Side-chain replacements in a minibinder against a Fodinibius halophilus peroxiredoxin

The starting design was a minibinder of 69 residues that laid two helices across a patch of helix, strand and loop on a peroxiredoxin family protein from Fodinibius halophilus. The target sequence may represent just one domain of that protein. All structures and binding outcomes described here were computed, and none was measured.

Target sequence: MIEKSSKYNLFVFFSDDDCMACTTEFVYYNRLNSDIHKSNLFIKGITNVSDSSLINAFVKQNDIKFEVYKSEELFKKYTIGDTPQSVLINVERDNIIIFRSFRKKTLSSQQATYDIINLIVRNSY

Starting binder sequence: SEMIKLIIKDLRNIIRLLEQAKKERAIIYREVKKAGNDPAKAEDLKAFIGVVQEAIDSLKAKVKKLEAQ

Modelled complex:
């Protein structure tokens, strides 16, 4: 599911029962999606929810501005437990995982997640 | 291998940038703490520094594993 036309992929894993305090970082991902060219960063929402009506409700409630995909296989591949969790992948470096968002979801940790991703993507050579 | 060397270089560069960001926030934290008139801001800065350090430690561990291969 890697977008090979982008230097970085950000996979944002979520479930329909994620708490509101845990999902503040979606605002930040929408900002990255708007501000960074697709050749540098491509953002995909990944969910293990099977019911499309629940997915659509979650997308509307959180104003998600990036494409969403169903994949239990990616949850296993990236060892995703608690959601939401994001994984930043360097496509030019054999798809290595550069960064995982923090498990503890505070305002500070969600802001730091944004700052770290922004720093990595904008300072790549 | 050549790919592993590139990955290590990239990770070290990211660590350097995060250390710099942490140092800048630590200076601000000390000034806010010394002034004593905004304890909520001091706690927010301390929390931010802590999570950035967690990211630094994780990246350093990854570099160490790659170097051992």
């Amino acid at each position: 599911m890697i977008e090979k036309s982008s230097k970085y992929n950000l996979f944002v894993f979520f479930s329909d029962d994620d708490c509101m305090a845990c999902t503040t970082e979606f605002v930040y991902y929408n900002r990255l999606n708007s501000d960074i060219h697709k050749s540098n960063l491509f953002i995909k929402g990944i969910t293990n929810v099977s019911d499309s009506s629940l997915i659509n409700a979650f997308v509307k409630q959180n104003d998600i501005k990036f494409e969403v995909y169903k994949s239990e296989e990616l949850f296993k591949k990236y060892t995703i437990g608690d959601t939401p969790q994001s994984v930043l992948i360097n496509v030019e470096r054999d798809n290595i995982i550069i960064f995982r968002s923090f498990r503890k979801k505070t305002l500070s940790s969600q802001q730091a997640t944004y700052d770290i991703i922004n720093l990595i993507v904008r300072n790549s050579y | 291998s050549e790919m592993i060397k590139l990955i290590i270089k990239d990770l070290r560069n990211i660590i350097r940038l995060l250390e710099q960001a942490k140092k800048e926030r630590a200076i601000i934290y000390r000034e806010v703490k010394k002034a004593g008139n905004d304890p909520a801001k001091a706690e927010d800065l301390k929390a931010f520094i802590g999570v950035v350090q967690e990211a630094i430690d994780s990246l350093k561990a990854k570099v160490k594993k790659l170097e051992a291969q």

On the binder's first helix, Met3, Leu6 and Ile7 gathered around target Arg93, with Ile7 also reaching target Ile96, while Asp10 formed a salt bridge to the same arginine. Further along, binder Ile14 lay against target Ile120, Leu17 against target Leu119 and Asn123, and Leu18 against target Ile116. Binder Arg25 paired with target Asp115.

On the second helix, binder Phe48 rested on target Ala112 and Asp115. Binder Val51, Glu54 and Ala55 met target Phe102, with Val51 also touching target Ser109, and binder Lys62 hydrogen-bonded to the backbone of target Ile97. Each variant was made from, and compared with, the best design so far, called the template.

The first variant combined p.Leu17Met and p.Arg25Asp, and it ranked far worse than the starting design. Methionine kept the leucine's contacts with target Leu119 and Asn123, and binder Val51 picked up target Ala112. Asp25, however, had no lasting contact to replace the salt bridge with target Asp115. Exchanging a long, positive side chain for a short, negative one near that aspartate was a plausible cause, although the two replacements were not separated.

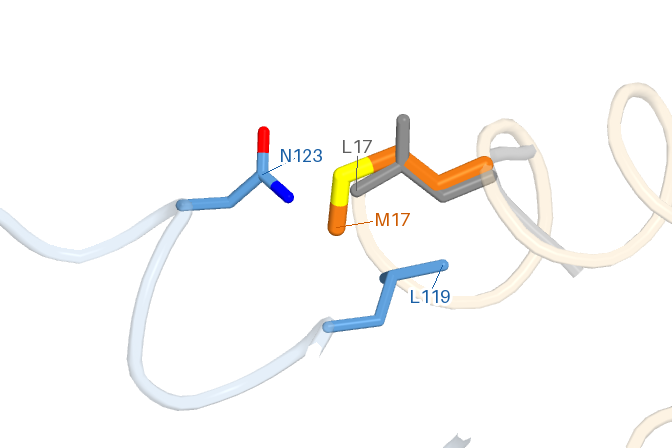
The p.Leu17Met site beside target Leu119 and Asn123, with the old side chain in gray, the new one in orange and target residues in blue. Here and below, any dashes link polar atoms that lie close in one sampled model; only those that persist from model to model count as bonds in the text.

The replacement p.Leu6Asp was predicted to impair binding severely. Leu6 had lain against target Arg93, and the variant could not be placed reliably on the target, so its contacts were unknown. An aspartate might seem a natural partner for arginine, but arginine also offers a hydrocarbon stem and a flat face, which the leucine may have been better suited to cover.

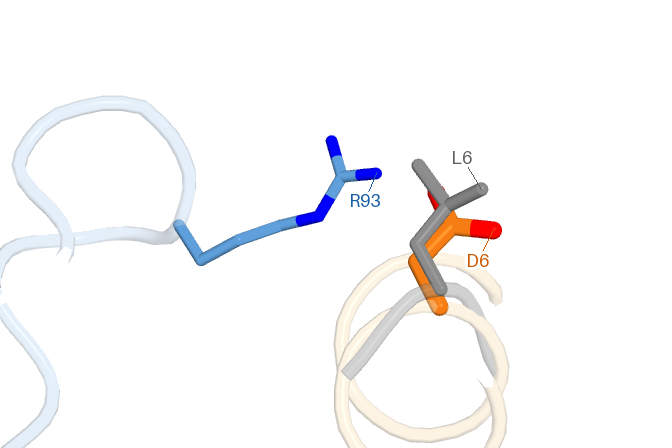
The p.Leu6Asp site with target Arg93.

Next came p.Val32Ala with p.Ala40Gly, a pair that ranked far better and became the template. Neither position 32 in the first helix nor position 40 in the second held a steady contact with the target, before or after, so the contacts did not explain the gain. Smaller side chains may have changed how the helices settled together, but neither replacement could be credited individually.

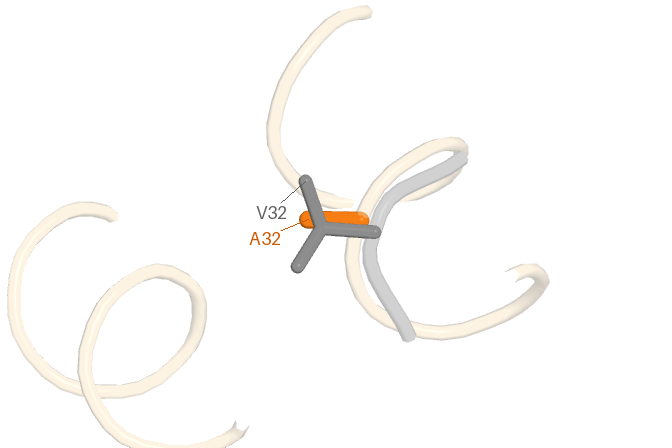
The p.Val32Ala site, with no target residue near enough to be drawn.

On this new template, p.Glu31Ala left predicted binding about the same and was not kept. Neither glutamate nor alanine engaged the target from this first-helix position, which suggested that the negative charge contributed little to the interface.

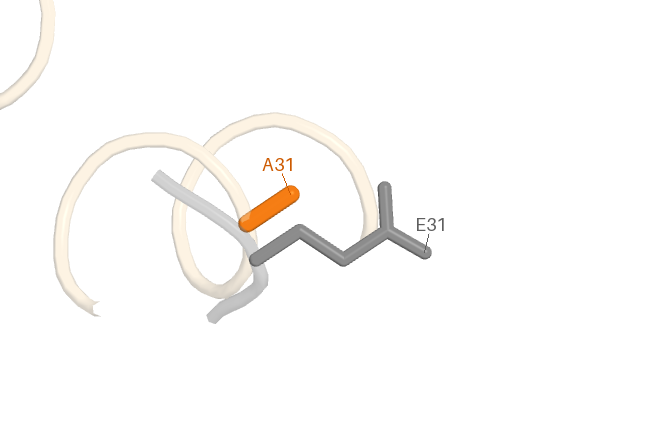
The p.Glu31Ala site, with no target residue within drawing range.

With p.Leu6Val, the design ranked worse. Valine still leaned on target Arg93, as leucine had. It is shorter, however, and its branching next to the backbone makes it less comfortable in a helix. Either property could have mattered, and being hydrophobic was apparently not enough at this position.

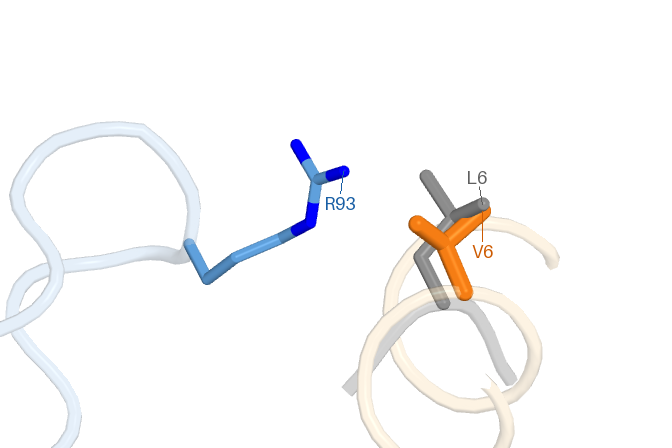
The p.Leu6Val replacement next to target Arg93.

A variant carrying p.Leu6Lys and p.Glu54Ala ranked far worse than the template. Lys6 stayed against target Arg93 but brought a positive charge close to another, while Ala54 lost the contact that glutamate had made with target Phe102. Charge repulsion on the first helix and lost packing on the second were both reasonable explanations, and this variant could not distinguish them.

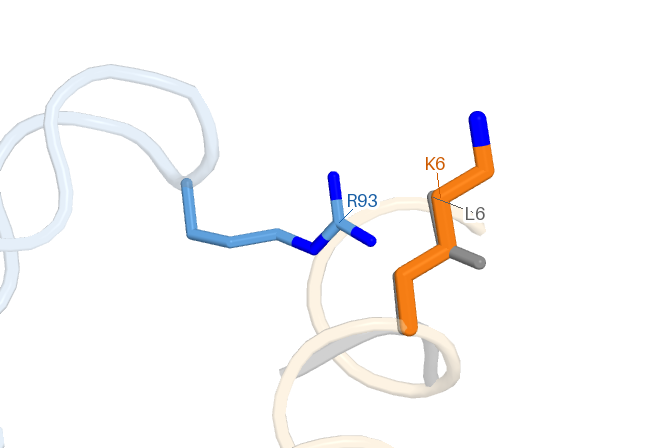
The p.Leu6Lys replacement alongside target Arg93.

A large loss in predicted binding followed p.Leu11Glu. The first-helix leucine had only grazed target Ile98, and the glutamate made similarly faint contact with target Ile96 and Ile98. These isoleucine side chains offer a carboxylate no polar partner, so the penalty may have come from partly shielding a charge from water, or from disturbing the binder's own packing.

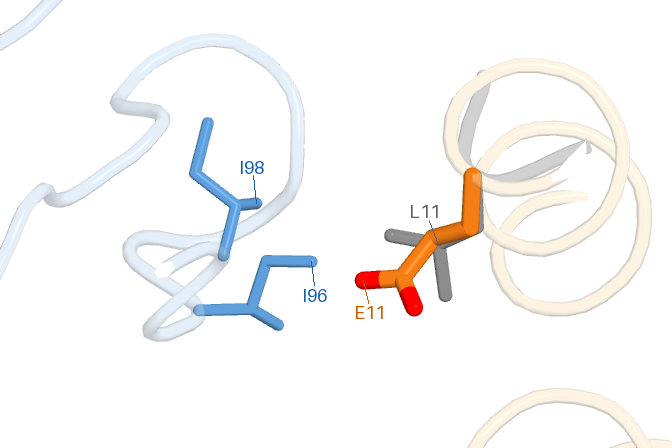
The p.Leu11Glu site with target Ile96 and Ile98.

The single replacement p.Arg25Tyr ranked far worse. Arginine had formed the salt bridge with target Asp115, whereas the tyrosine variant yielded no trustworthy bound arrangement. Both replacements tried here removed the positive charge, which suggested that arginine was useful in these templates, though the tyrosine's own contacts could not be read.

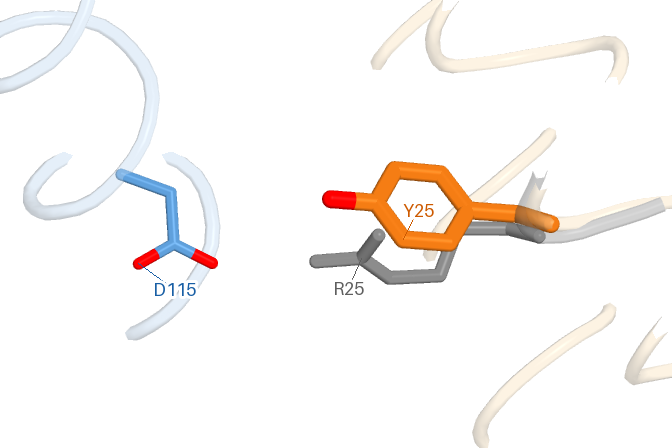
The p.Arg25Tyr variant laid onto the template's pose, with target Asp115.

Together, p.Asp10Glu and p.Leu17Met were predicted to impair binding. Glutamate, one methylene longer than aspartate, gave up the salt bridge with target Arg93 and instead hydrogen-bonded to target Tyr8 and Asn90. Met17 again lay against target Leu119 and Asn123. The new hydrogen bonds may have been a poor trade for the ion pair, although the more flexible methionine could also have contributed.

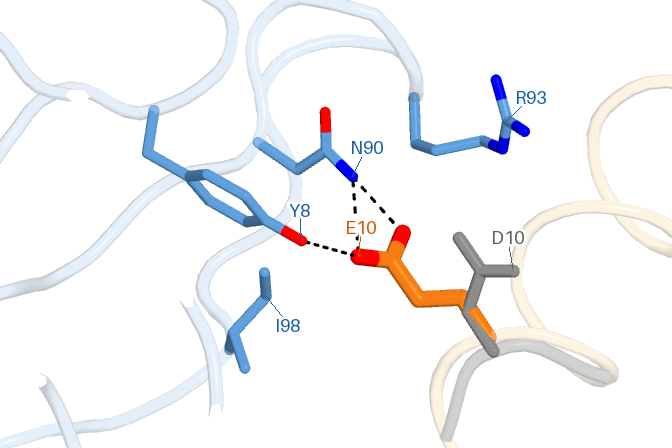
The p.Asp10Glu site among target Tyr8, Asn90, Arg93 and Ile98.

Pairing p.Asp10Glu with p.Leu17Val also ranked worse. Glu10 made the same switch of partners, and Val17 retained target Leu119 and Asn123. Elsewhere, binder Ala55 moved from target Phe102 to Phe99, and binder Lys62 came against target Ile96. The shared glutamate was the natural suspect in both variants, but it was never tested alone. Keeping the charge had not been enough to keep the salt bridge.

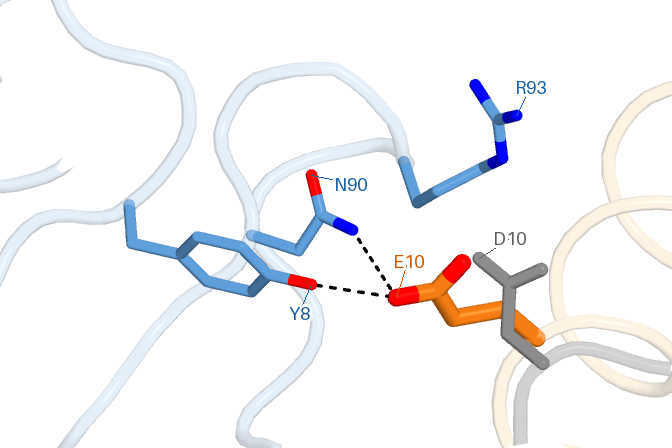
The p.Asp10Glu site with target Tyr8, Asn90 and Arg93.

In the second helix, p.Ala47Pro was predicted to impair binding greatly. Alanine and proline both merely brushed target Ser108, so the contacts gave no explanation. Proline lacks the amide hydrogen used in helical hydrogen bonding and restricts the backbone, making a distorted helix a likely cause.

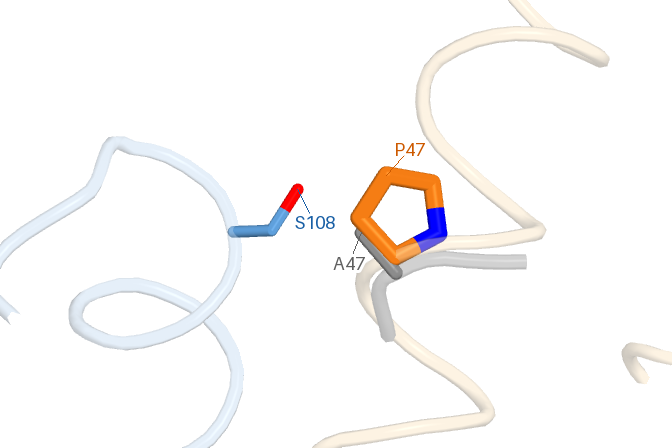
The p.Ala47Pro site beside target Ser108.

The variant with p.Glu54Tyr ranked better and became the template. Where glutamate had touched only target Phe102, tyrosine lay against both Phe99 and Phe102 and hydrogen-bonded to the backbone of target Arg100. An aromatic ring tipped with a hydroxyl seemed well matched to a site offering phenylalanine rings beside an available backbone group.

The interface also shifted elsewhere. Binder Asp44 gained a hydrogen bond to target Ser108, Ala47 settled against that serine, and Phe48 reached target Ile116. Meanwhile, binder Leu18 left target Ile116, Ala55 left target Phe102, and the salt bridge from Arg25 to target Asp115 disappeared. That bridge was evidently dispensable in this arrangement.

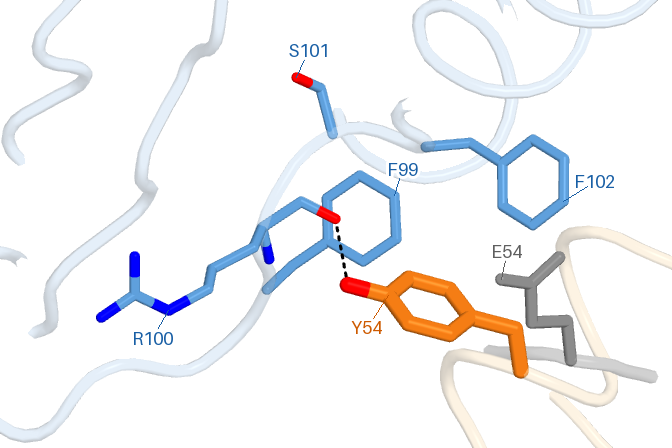
The p.Glu54Tyr site with target Phe99, Arg100, Ser101 and Phe102.

Introducing p.Ile28Lys made no appreciable difference to the ranking, and the template stayed as it was. Neither side chain had a persistent target contact from this first-helix position, which probably explained why a change from hydrophobic to charged was tolerated.

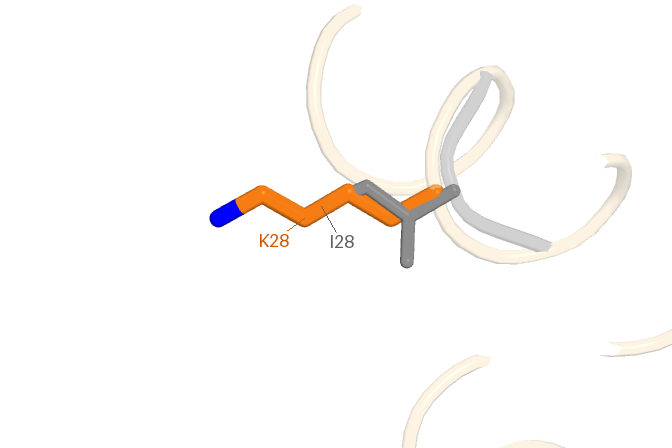
The p.Ile28Lys site, with no target residue close enough to show.

The replacement p.Tyr54Gly ranked far worse. Without a side chain, position 54 lost target Phe99, Phe102 and the backbone of Arg100. The recently gained contacts of binder Asp44, Ala47 and Phe48 went too, while Leu18 returned to target Ile116 and Arg25 to target Asp115. This reversal supported the idea that tyrosine held the second helix in its new seat, though glycine's flexibility may have added to the loss.

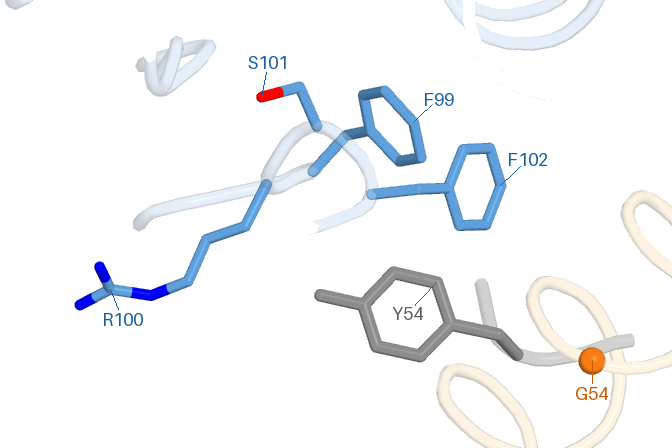
The p.Tyr54Gly site facing target Phe99, Arg100, Ser101 and Phe102.

When p.Ala47Pro was tried on the template containing Tyr54, predicted binding fell sharply. Alanine now sat against target Ser108, but proline only skimmed it. Binder Asp44 lost its hydrogen bond to that serine, Phe48 lost target Ile116, and Ile14 lost target Ile98. New contacts from binder Leu18 to target Leu119 and from Ala55 to target Phe102 did not compensate. The same result on two templates pointed to a backbone that accommodated proline poorly.

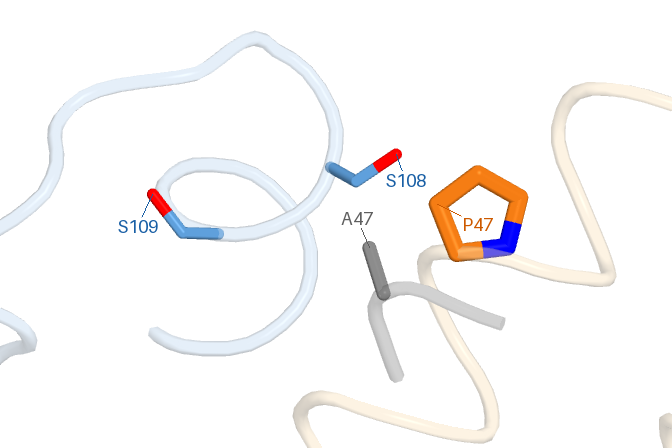
The p.Ala47Pro site with target Ser108 and Ser109.

The replacement p.Val52Ala was predicted to improve binding and was carried forward. Valine had pressed against target Ile116 from the second helix, whereas alanine hardly reached it. Binder Leu18, however, regained its contact with that isoleucine, and binder Val51 gained target Phe99 while leaving Ser109. Removing bulk may have let the neighboring side chains fit more closely, and alanine's preference for helices could also have helped.

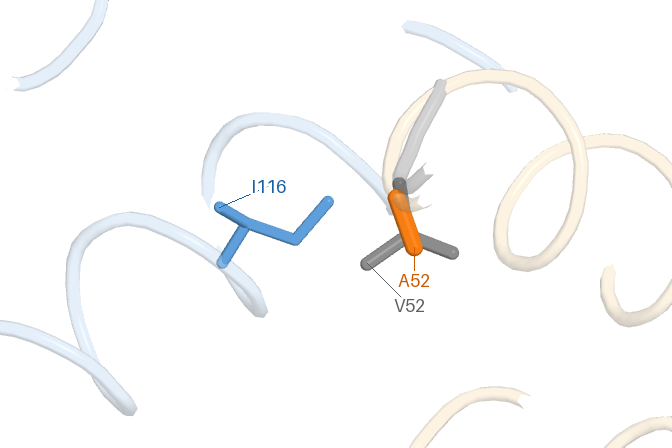
The p.Val52Ala site next to target Ile116.

At the adjacent position, p.Val51Lys ranked far worse than the new template. Valine had nestled among target Phe99, Phe102, Ala112 and Ile116, of which lysine kept only Phe102 and Ala112. Binder Tyr54 lost both target Phe99 and its hydrogen bond to Arg100, and binder Ala47 left target Ser108, although Leu18 gained target Leu119. A long, charged side chain probably fitted this nonpolar hollow badly and unsettled the contacts around it.

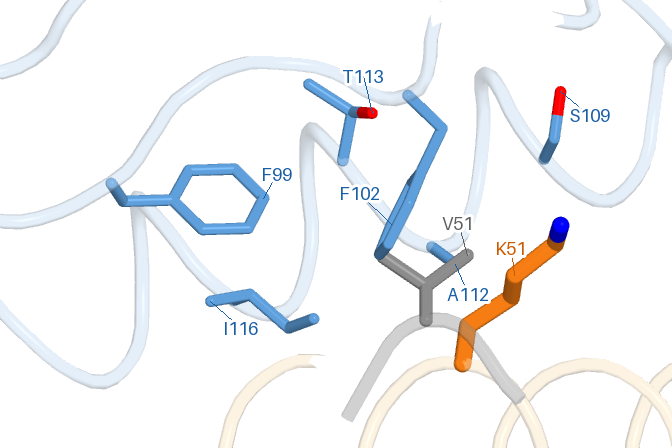
The p.Val51Lys site among target Phe99, Phe102, Ser109, Ala112, Thr113 and Ile116.

Predicted binding was essentially unchanged by p.Asp44Asn, which was not adopted. Asparagine preserved the hydrogen bond from the second helix to target Ser108 and added one to target Gln111. The serine appeared to accept either a charged or a neutral partner, and the extra bond brought no evident benefit.

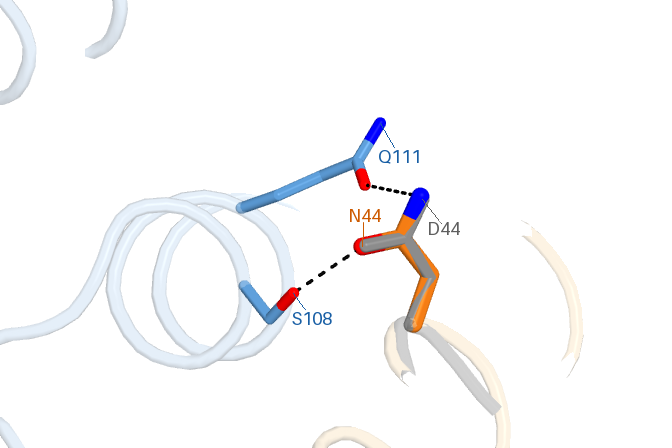
The p.Asp44Asn site with target Ser108 and Gln111.

The combination of p.Asn13Tyr and p.Asp44Asn ranked about level with the template, which was retained. On the first helix, Asn13 had made no steady target contact, while Tyr13 hydrogen-bonded to the backbone of target Asn123. Asn44 kept the bond to target Ser108. A new hydrogen bond often just replaces one made with water, which may be why this one did not shift the ranking.

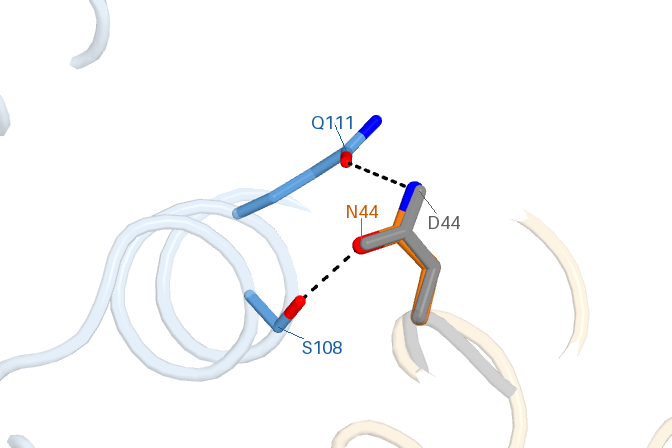
The p.Asp44Asn replacement in the paired variant, beside target Ser108 and Gln111.

The best design overall therefore carried p.Val32Ala, p.Ala40Gly, p.Val52Ala and p.Glu54Tyr. It ranked far better than the starting design, and its interface was predicted with confidence.

Final binder sequence: SEMIKLIIKDLRNIIRLLEQAKKERAIIYREAKKAGNDPGKAEDLKAFIGVAQYAIDSLKAKVKKLEAQ

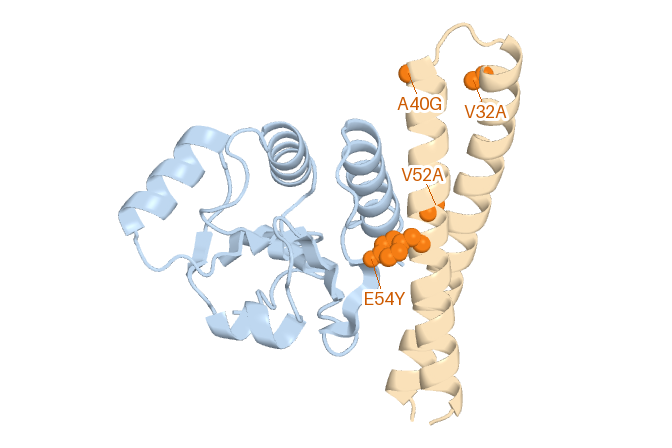
The whole final complex, with the target in pale blue, the binder in pale orange and the side chains that differ from the start as orange spheres.

Taken together, the predictions favored a binder that covered the nonpolar surface formed by target Phe99, Phe102, Ala112 and Ile116. On the binder's second helix, this meant a compact hydrophobic valine at 51, a small alanine at 52, and a tyrosine at 54 that could meet both rings and the backbone of target Arg100. Binder Phe48, Ala55, Leu59 and Lys62 extended the packing, while Ala47 and either aspartate or asparagine at 44 engaged target Ser108. On the first helix, the favored designs kept Leu6 and Asp10 against target Arg93, flanked by Met3 and Ile7, with Ile14, Leu17 and Leu18 supplying further hydrophobic contact. Away from the target, Ala32 and Gly40 were favored as a pair.

The predictions argued against glutamate at binder position 11, lysine at 51, proline at 47, glycine at 54, and shorter or charged substitutes for Leu6. Variants with glutamate at 10 or without Arg25 also ranked worse, though the former always carried a second replacement and the latter were tested only while Arg25 still paired with target Asp115. Additional hydrogen bonds at the margins brought no clear predicted gain, so close fit around the target's phenylalanines and Ile116 appeared to be the better priority.